The target is a DUF2283 domain-containing protein from Halobacteroidaceae, possibly a single domain of it: MMEIEFKVKVTYDQEADLGYIYLAEICEGEVEYSIKVEDKVLDFDGEGRLLGIEFLDGKAGLPKSLISKLEGEK

The starting binder is an antibody Fv: VH: EVKLVESGGGLVQPGGSLRLACATSGFTFEDYPMSWVRQPPGKALEWLGFIRNKENGETTEYSASVKGRFTISRDNSQSSLYLQMNTLRAEDSATYYCARYGLGPNSTILYWGQGTLVTVSA VL: DIVMTQSPSSLAVSAGEKVTMNCKSSQSLSEPGKSVNYLAWYQQKPGQSPKLLIYWADNRLSGVPDRFTGSGSGTDFALTISSVQAEDLAVYYCKQYYKGDTFGGGTKLEIK

The two are predicted to dock like this:
Amino acid sequence: MMEIEFKVKVTYDQEADLGYIYLAEICEGEVEYSIKVEDKVLDFDGEGRLLGIEFLDGKAGLPKSLISKLEGEK
Amino acid sequence: EVKLVESGGGLVQPGGSLRLACATSGFTFEDYPMSWVRQPPGKALEWLGFIRNKENGETTEYSASVKGRFTISRDNSQSSLYLQMNTLRAEDSATYYCARYGLGPNSTILYWGQGTLVTVSA
Amino acid sequence: DIVMTQSPSSLAVSAGEKVTMNCKSSQSLSEPGKSVNYLAWYQQKPGQSPKLLIYWADNRLSGVPDRFTGSGSGTDFALTISSVQAEDLAVYYCKQYYKGDTFGGGTKLEIK
């Protein structure tokens, strides 16, 4: 079993209730296509690697631990 | 809260120039692409162009209607967006809106200012 | 450039009626074989700035009443208001954001 930990950037817009999780640094043009699954949008590069996740219903869709941390940061 | 406040509108003669500003607050300005959108009185919205965030080089793109005459710029230290308008024509008369995109790549315009009126009259 | 065409240009209905307005793009707003469509709907009430209602063609922004429904894919899109309220008096714009940004010409909704 291989296990690593690394930091990801999580953004949340409280007024619009939108979230985005960057699973990698995303340069312009790197997102080749996107797939919507219910209230989430998955962004992929040209090799099919997942780059990030858009949360269209942020409070309901983001993990509770992330929402708690974002609220605690403020 | 996200706030966008345009200023600098007014009356100008054809062939003249005008510089619009948009003061922003409530978000980390340098992280977001920004846009200018105009609306002539009683007419449809027209996207004019945008400027990329700092991470993506702050490069600009313009609609064909204003390319070569208008320049979008930003000052991230002052959280401000600008529109330099040169060689103004009567058809440039409109309310000019400052706009901010949403989160992540490939987002759409999410926040709008109240607009500033530009009148180009002979 | 992608051209966006809205129809009708205006319509008037009584409160409580269902309305549908249409938006067509000159090019597909989706990647081939993918489920997303880069289409947004904006509402502009008299004397106000536009407000985002719907994006990704069918996703309502938080706080938008559920009587507003976006639908369609590819080149043909619609905004439906299931039971029109007096406060829905506005011009509605579609906008593509697949390649650049382009607004449609708008549909003015009036309440009799």
């Amino acid at each position: 079993m291989m296990e690593i930990e690394f930091k990801v950037k999580v953004t949340y817009d409280q007024e619009a209730d939108l979230g985005y999780i960057y699973l990698a640094e995303i340069c312009e043009g790197e997102v080749e296509y996107s797939i919507k699954v219910e209230d989430k949008v998955l962004d992929f590069d040209g090799e099919g690697r997942l780059l990030g996740i858009e949360f269209l219903d942020g409070k309901a869709g983001l993990p509770k631990s992330l929402i708690s941390k974002l609220e605690g940061e403020k | 809260e996200v706030k966008l406040v345009e200023s600098g509108g007014g009356l100008v003669q054809p062939g003249g120039s005008l510089r619009l500003a948009c003061a922003t607050s409530g978000f980390t300005f340098e992280d977001y692409p920004m846009s200018w959108v105009r609306q002539p009185p009683g007419k449809a919205l027209e996207w004019l162009g945008f400027i990329r965030n700092k991470e993506n080089g702050e490069t600009t793109e313009y609609s064909a209607s204003v390319k070569g005459r208008f320049t979008i710029s930003r000052d991230n230290s002052q959280s401000s967006l600008y529109l330099q308008m040169n060689t103004l024509r009567a058809e440039d008369s409109a309310t000019y809106y400052c706009a901010r995109y949403g989160l992540g790549p490939n987002s759409t315009i999410l926040y709008w200012g109240q607009g500033t009126l530009v009148t180009v009259s002979a | 450039d992608i051209v966006m065409t809205q129809s009708p240009s205006s319509l008037a209905v009584s409160a409580g009626e269902k309305v549908t307005m249409n938006c067509k793009s000159s090019q597909s707003l989706s990647e081939p074989g993918k489920s997303v469509n880069y289409l947004a709907w904006y509402q502009q009430k008299p004397g106000q700035s536009p407000k985002l209602l719907i994006y990704w063609a069918d996703n309502r922004l938080s706080g938008v009443p559920d009587r507003f429904t976006g639908s369609g894919s590819g080149t043909d899109f619609a905004l439906t208001i299931s039971s029109v309220q007096a406060e829905d008096l506005a011009v509605y714009y579609c906008k593509q954001y697949y390649k650049g940004d382009t607004f449609g010409g708008g549909t003015k909704l009036e309440i009799k």

Every structure and outcome here is computed, and none rests on a binding measurement. Binder residues carry HC or LC for the heavy or light chain, and residues without a prefix belong to the target. Numbering runs sequentially along each chain and follows no antibody scheme.

The site is mostly β-strand, with acidic side chains scattered among hydrophobic ones. From CDR-H3, HC L103 lies against T11, Y12, D13, L18 and G19, while HC P105 meets Y20, I26 and V31. The target's D13 takes a salt bridge from HC R100 and a hydrogen bond from HC Y111, and its E28 pairs with HC R52. In the light chain, CDR-L1 runs along the strand from Y33 to K36. CDR-L2 sets LC W56 against V41, E54 and L56 and pairs LC D58 with K36. Each variant is compared with the baseline, the best design up to that point.

The first variant combines HC N53D in CDR-H2 with LC K34D in CDR-L1. The asparagine has no lasting contact with the target, and the lysine rests against Y33. The modelled interaction gains a great deal of strength over the starting design, and both changes enter the baseline. HC D53 still makes no steady contact, but LC D34 stays against Y33 and adds a hydrogen bond to the backbone of S34. Next door, LC S35 now pairs backbone to backbone with S34 and touches I35, although LC E31 leaves Y33 and LC Y55 leaves L18. Closer pairing of loop and strand is the likely source of the gain, but this variant alone cannot separate the two changes.

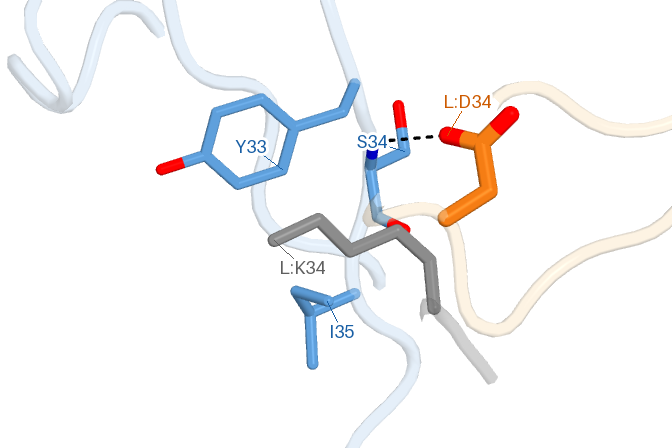
LC K34D, with the old side chain in gray, the new one in orange, and target residues Y33, S34 and I35 in blue. These views use one predicted model apiece and draw its polar contacts as dashes; the description keeps to bonds found in a majority of the models.

LC L61I alters a CDR-L2 leucine that sits against L18. What it does, basically, is leave predicted binding as it was, so the leucine stays. The isoleucine only grazes L18, while LC Y55 regains its contact there. One hydrophobic contact may simply be standing in for another.

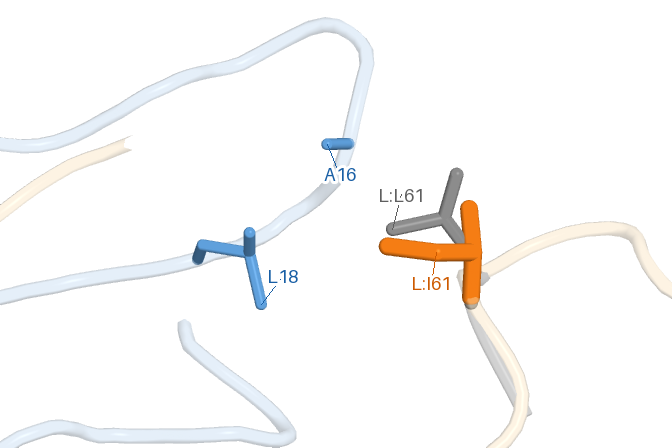
LC L61I beside target residues A16 and L18.

The next variant pairs HC L103I with LC S35G. The leucine covers T11, Y12, D13, L18 and G19, and the serine touches I35 and hydrogen-bonds to the backbones of S34 and K36. Relative to the baseline, the pair is predicted to bind worse, and it is dropped. The isoleucine shifts to L18, G19 and Y20, giving up T11 through D13, and the glycine keeps only the main-chain bond to S34. A β-branched side chain may fit the CDR-H3 patch poorly, but either loss could account for the result.

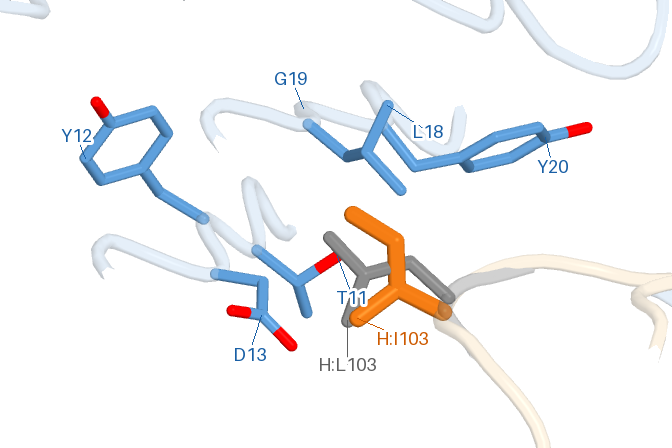
HC L103I among target residues T11, Y12, D13, L18, G19 and Y20.

HC L103S puts a small polar residue in place of that same leucine, which spans the strands carrying T11 and L18. Introducing it lowers the computed affinity. The serine touches and hydrogen-bonds to T11 but reaches nothing else. The HC G104 backbone finds Y22, and HC L110 and LC Y55 close in on L18, yet these additions apparently cannot replace the broad nonpolar coverage of the leucine, which is retained.

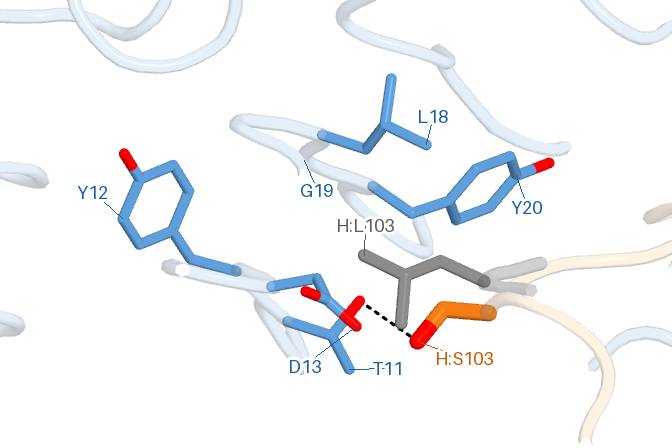
HC L103S with target residues T11 to D13 and L18 to Y20.

Now take LC S35G by itself, at the serine that engages S34, I35 and K36. It hurts predicted binding and is set aside. The glycine merely brushes S34, with both hydrogen bonds and the I35 contact gone. Removing the hydroxyl and freeing the backbone probably loosens the loop's hold on the strand. Since this change costs something alone, the earlier pair cannot tell us how HC L103I would fare separately.

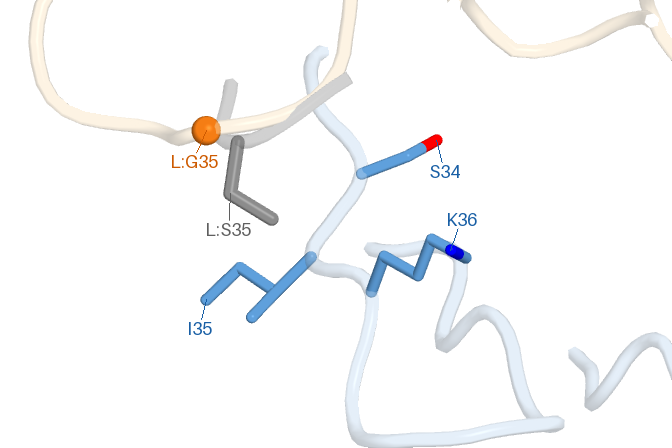
LC S35G alongside target residues S34, I35 and K36.

HC N106M replaces a CDR-H3 asparagine that only just reaches V31. The modelled interaction loses strength against the baseline, so the asparagine remains. The methionine does settle against V31, and the contacts therefore leave the loss unexplained. Added hydrophobic contact is evidently no guarantee of a gain.

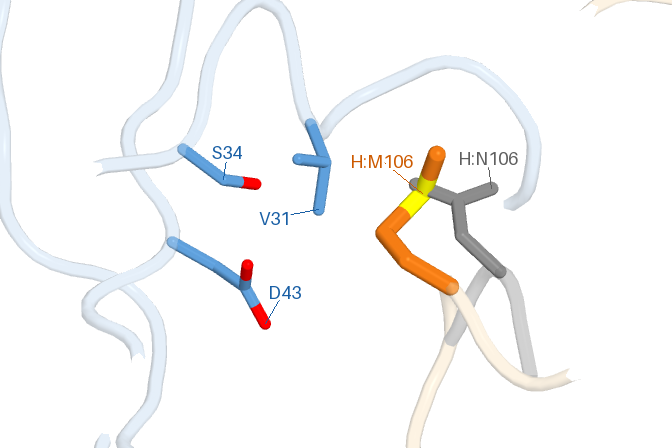
HC N106M near target residues V31, S34 and D43.

HC Y111F removes the hydroxyl from the CDR-H3 tyrosine that hydrogen-bonds to D13 and lies against D13 and E15. Its effect is to reduce predicted binding, and it is not kept. The phenylalanine contacts E15 and A16 and lets go of D13. HC L103 also loses Y12 and D13, and HC R52 sits less closely against E28. New contacts appear, including a salt bridge from HC E55 to K9 and a backbone hydrogen bond from HC G104 to Y22, without making up the difference. The bond to D13 may help seat this whole part of the loop.

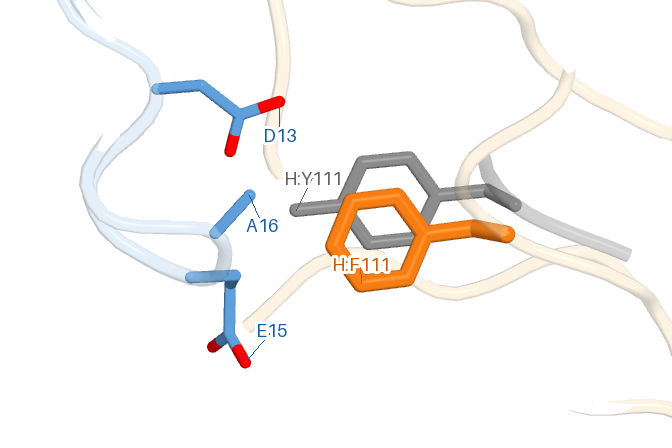
HC Y111F with target residues D13, E15 and A16.

LC Y98L changes a CDR-L3 tyrosine that has no persistent contact with the target. Relative to the baseline, this variant is expected to bind better, and it becomes the new baseline. The leucine makes no steady contact either, so the interface offers no direct explanation. A smaller side chain might let the neighbouring loops settle differently, but that is conjecture.

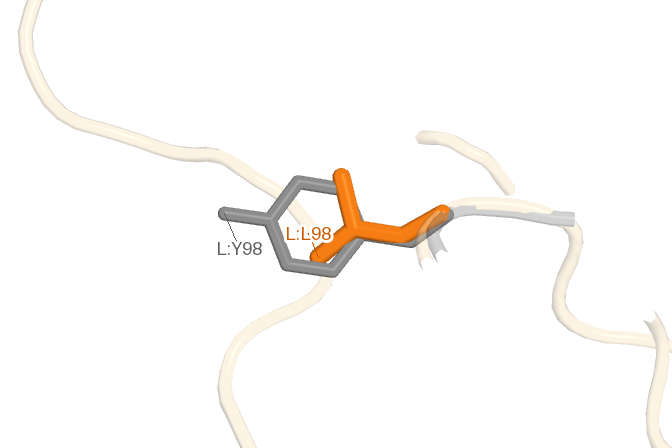
LC Y98L, with no target residue near enough to be drawn.

HC R52N shortens the CDR-H2 arginine that lies along E28 and forms a salt bridge with it. Introducing the change leaves the computed affinity about the same, and the baseline keeps its arginine. The asparagine hydrogen-bonds to E28, which suggests that a neutral donor serves this loop glutamate about as well as a charged one.

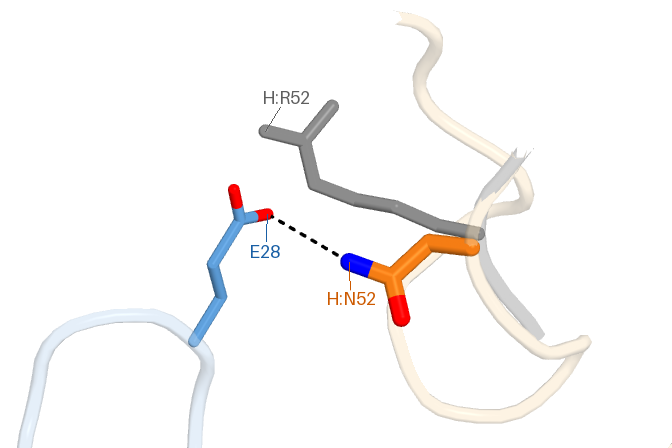
HC R52N opposite target residue E28.

Let's turn to HC Y111W, which puts a larger ring where the tyrosine bonds to D13 and touches E15. It hurts binding in the prediction, so the tyrosine stays. The tryptophan preserves the hydrogen bond and the contacts with D13 and E15, and it adds A16, so no missing contact explains the loss. Taken with the phenylalanine result, this suggests that the position needs tyrosine's particular size and donor geometry.

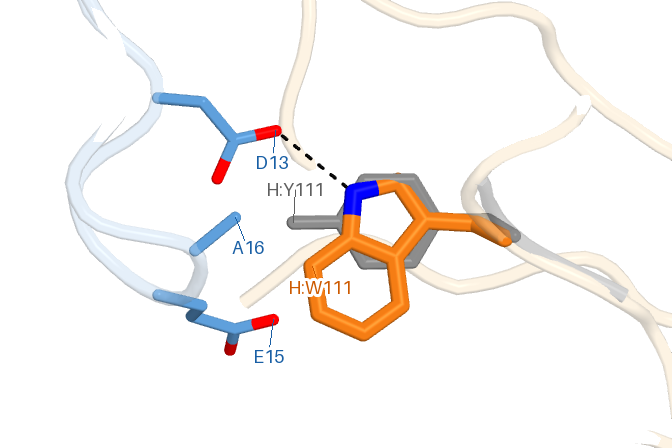
HC Y111W next to target residues D13, E15 and A16.

LC G100L adds a side chain at a CDR-L3 glycine with no regular target contact. The modelled interaction keeps roughly the strength of the baseline, and the change is not carried forward. The leucine finds no partner on the target. HC E61 is no longer close to the like-charged E28, but any relief of repulsion seems small or is offset elsewhere.

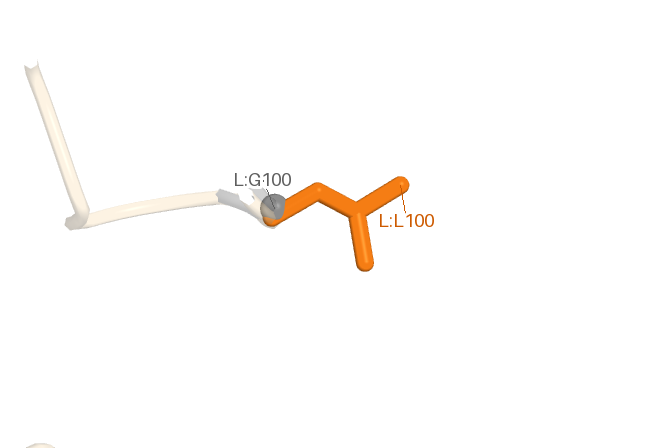
LC G100L, with no target residue within drawing range.

LC D34W replaces the aspartate that touches Y33 and hydrogen-bonds to the S34 backbone. What it does is sharply reduce predicted binding, and it is discarded. The tryptophan still lies against Y33, but the hydrogen bond is gone. An aromatic partner for Y33 appears to be worth much less than a short polar group that can engage the strand.

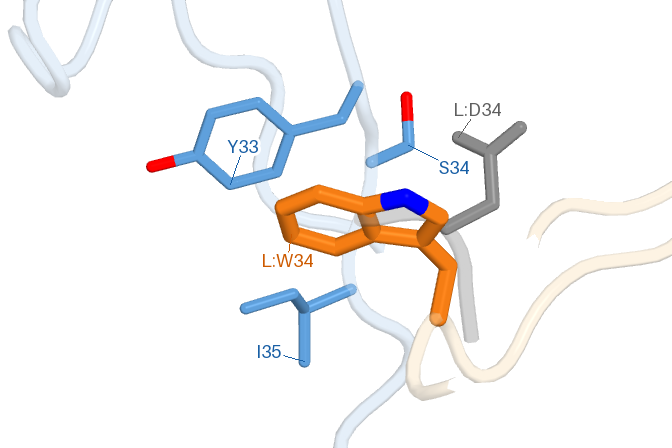
LC D34W beside target residues Y33, S34 and I35.

LC D34K restores the original lysine in place of the same aspartate, the partner of Y33 and S34. Relative to the baseline, it is predicted to bind far worse, so the aspartate remains. The lysine keeps Y33 but makes no bond to S34. LC S35 loses both its main-chain pairing with S34 and its contact with I35, though LC V36 picks up the latter. Because HC D53 is still present, this reversal isolates LC position 34 and points to LC K34D as the main source of the first gain. Lysine and tryptophan both lack the bond to S34, plausibly because neither side chain can accept a hydrogen bond from a backbone amide.

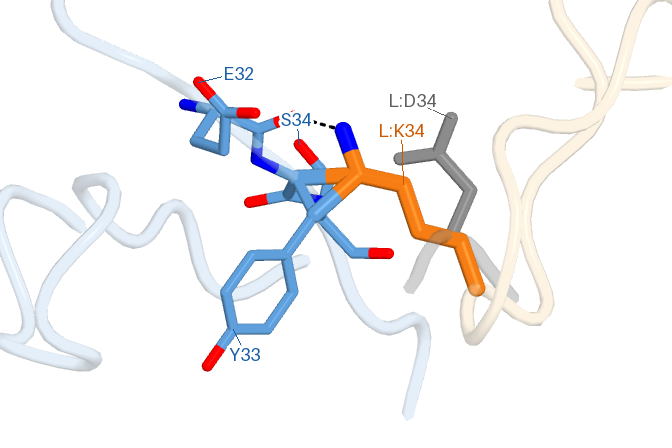
LC D34K with target residues E32, Y33 and S34.

LC E31K reverses the charge of a CDR-L1 glutamate that has no steady target contact in the baseline. Introducing it raises the computed affinity, and the variant becomes the baseline. The lysine hydrogen-bonds to the backbones of V31 and E32, while LC W56 loses its contact with the target's L56. The amine can donate to main-chain carbonyls as a carboxylate cannot, which probably extends the loop's hold along the strand. A positive charge may also suit this acidic neighbourhood.

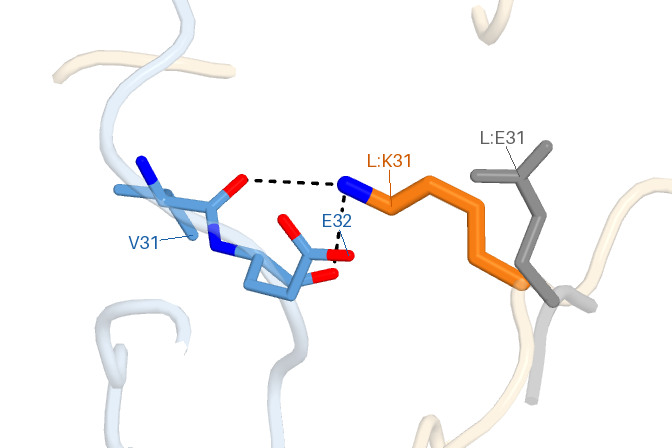
LC E31K near target residues V31 and E32.

Consider LC D34K together with LC V36L. The aspartate engages Y33 and the S34 backbone, and the valine, also in CDR-L1, rests against S34 and K36. The combination hurts predicted binding, and neither change is kept. The leucine reaches further, adding I35 and V41, and LC L61 gains contact with L18. However, the lysine again lacks the bond to S34, LC S35 loses S34 and I35, and LC K31 loses its bond to V31. The drop is milder than for LC D34K alone, so the leucine may compensate in part, but the baselines differ and LC V36L is not tested separately.

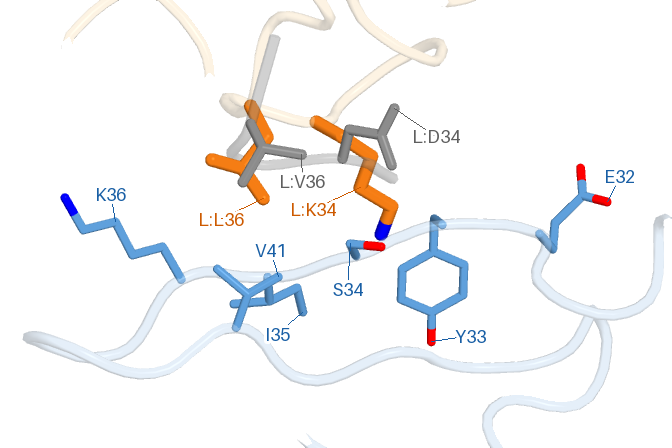
LC V36L and LC D34K with target residues E32 to K36 and V41.

LC G33T puts a β-branched residue at a CDR-L1 glycine that lightly skims Y33, S34 and I35. The modelled interaction loses strength against the baseline, and the glycine stays. The threonine makes firmer contact with Y33, but LC K31 gives up its hydrogen bond to V31. Glycine may permit a loop shape that lets its neighbours reach the target's backbone.

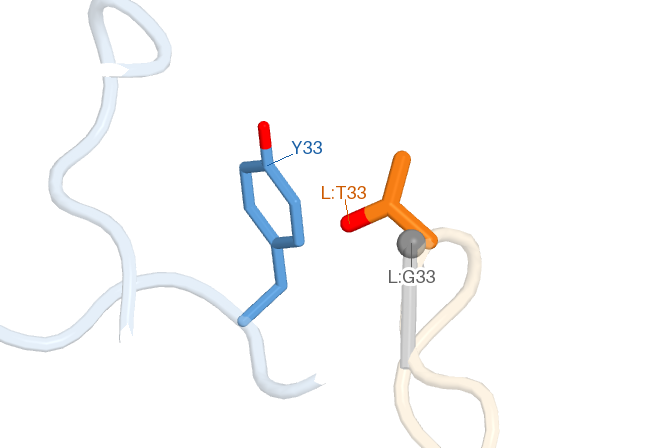
LC G33T beside target residue Y33.

The best design carries HC N53D, LC E31K, LC K34D and LC Y98L. It is predicted to bind far better than the start, and its interface is modelled with confidence. Its sequence is: VH: EVKLVESGGGLVQPGGSLRLACATSGFTFEDYPMSWVRQPPGKALEWLGFIRDKENGETTEYSASVKGRFTISRDNSQSSLYLQMNTLRAEDSATYYCARYGLGPNSTILYWGQGTLVTVSA VL: DIVMTQSPSSLAVSAGEKVTMNCKSSQSLSKPGDSVNYLAWYQQKPGQSPKLLIYWADNRLSGVPDRFTGSGSGTDFALTISSVQAEDLAVYYCKQYLKGDTFGGGTKLEIK

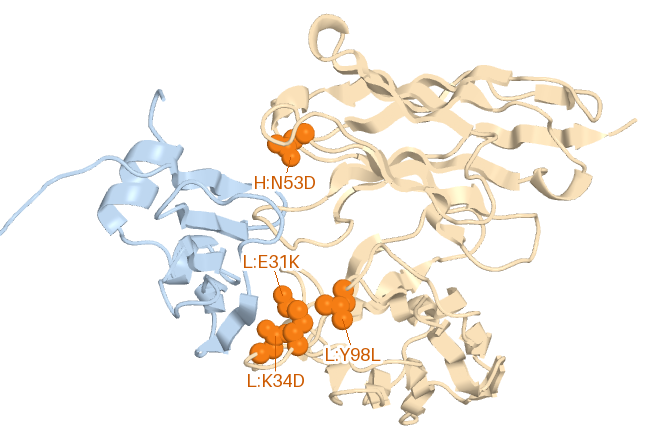
The whole final complex, with the target in pale blue, the binder in pale orange, and the side chains that differ from the start as orange spheres.

What the predictions favor most clearly is a CDR-L1 that hydrogen-bonds to the target's backbone from V31 to K36. That means a long, positively charged donor at LC 31, a short acceptor such as aspartate at LC 34 and serine at LC 35, with glycine kept at LC 33. Lysine or tryptophan at LC 34 is especially costly, and the variants that add bulk to this loop while losing hydrogen bonds all fare worse.

In CDR-H3, the predictions favor leucine at HC 103 over a small polar residue, tyrosine at HC 111 over phenylalanine or tryptophan, and asparagine at HC 106 over methionine. The target's E28 accepts either arginine or asparagine at HC 52, and LC 61 and LC 100 tolerate the changes tried. Leucine is preferred to tyrosine at LC 98, apparently for an indirect reason, while the contribution of HC D53 is unresolved. The salt bridges from HC R100 to D13 and from LC D58 to K36, the hydrophobic contacts of HC P105, and the hydrogen bond from LC W56 to E54 appear in both the starting and final models, so they are reasonable to preserve, although no variant tests them.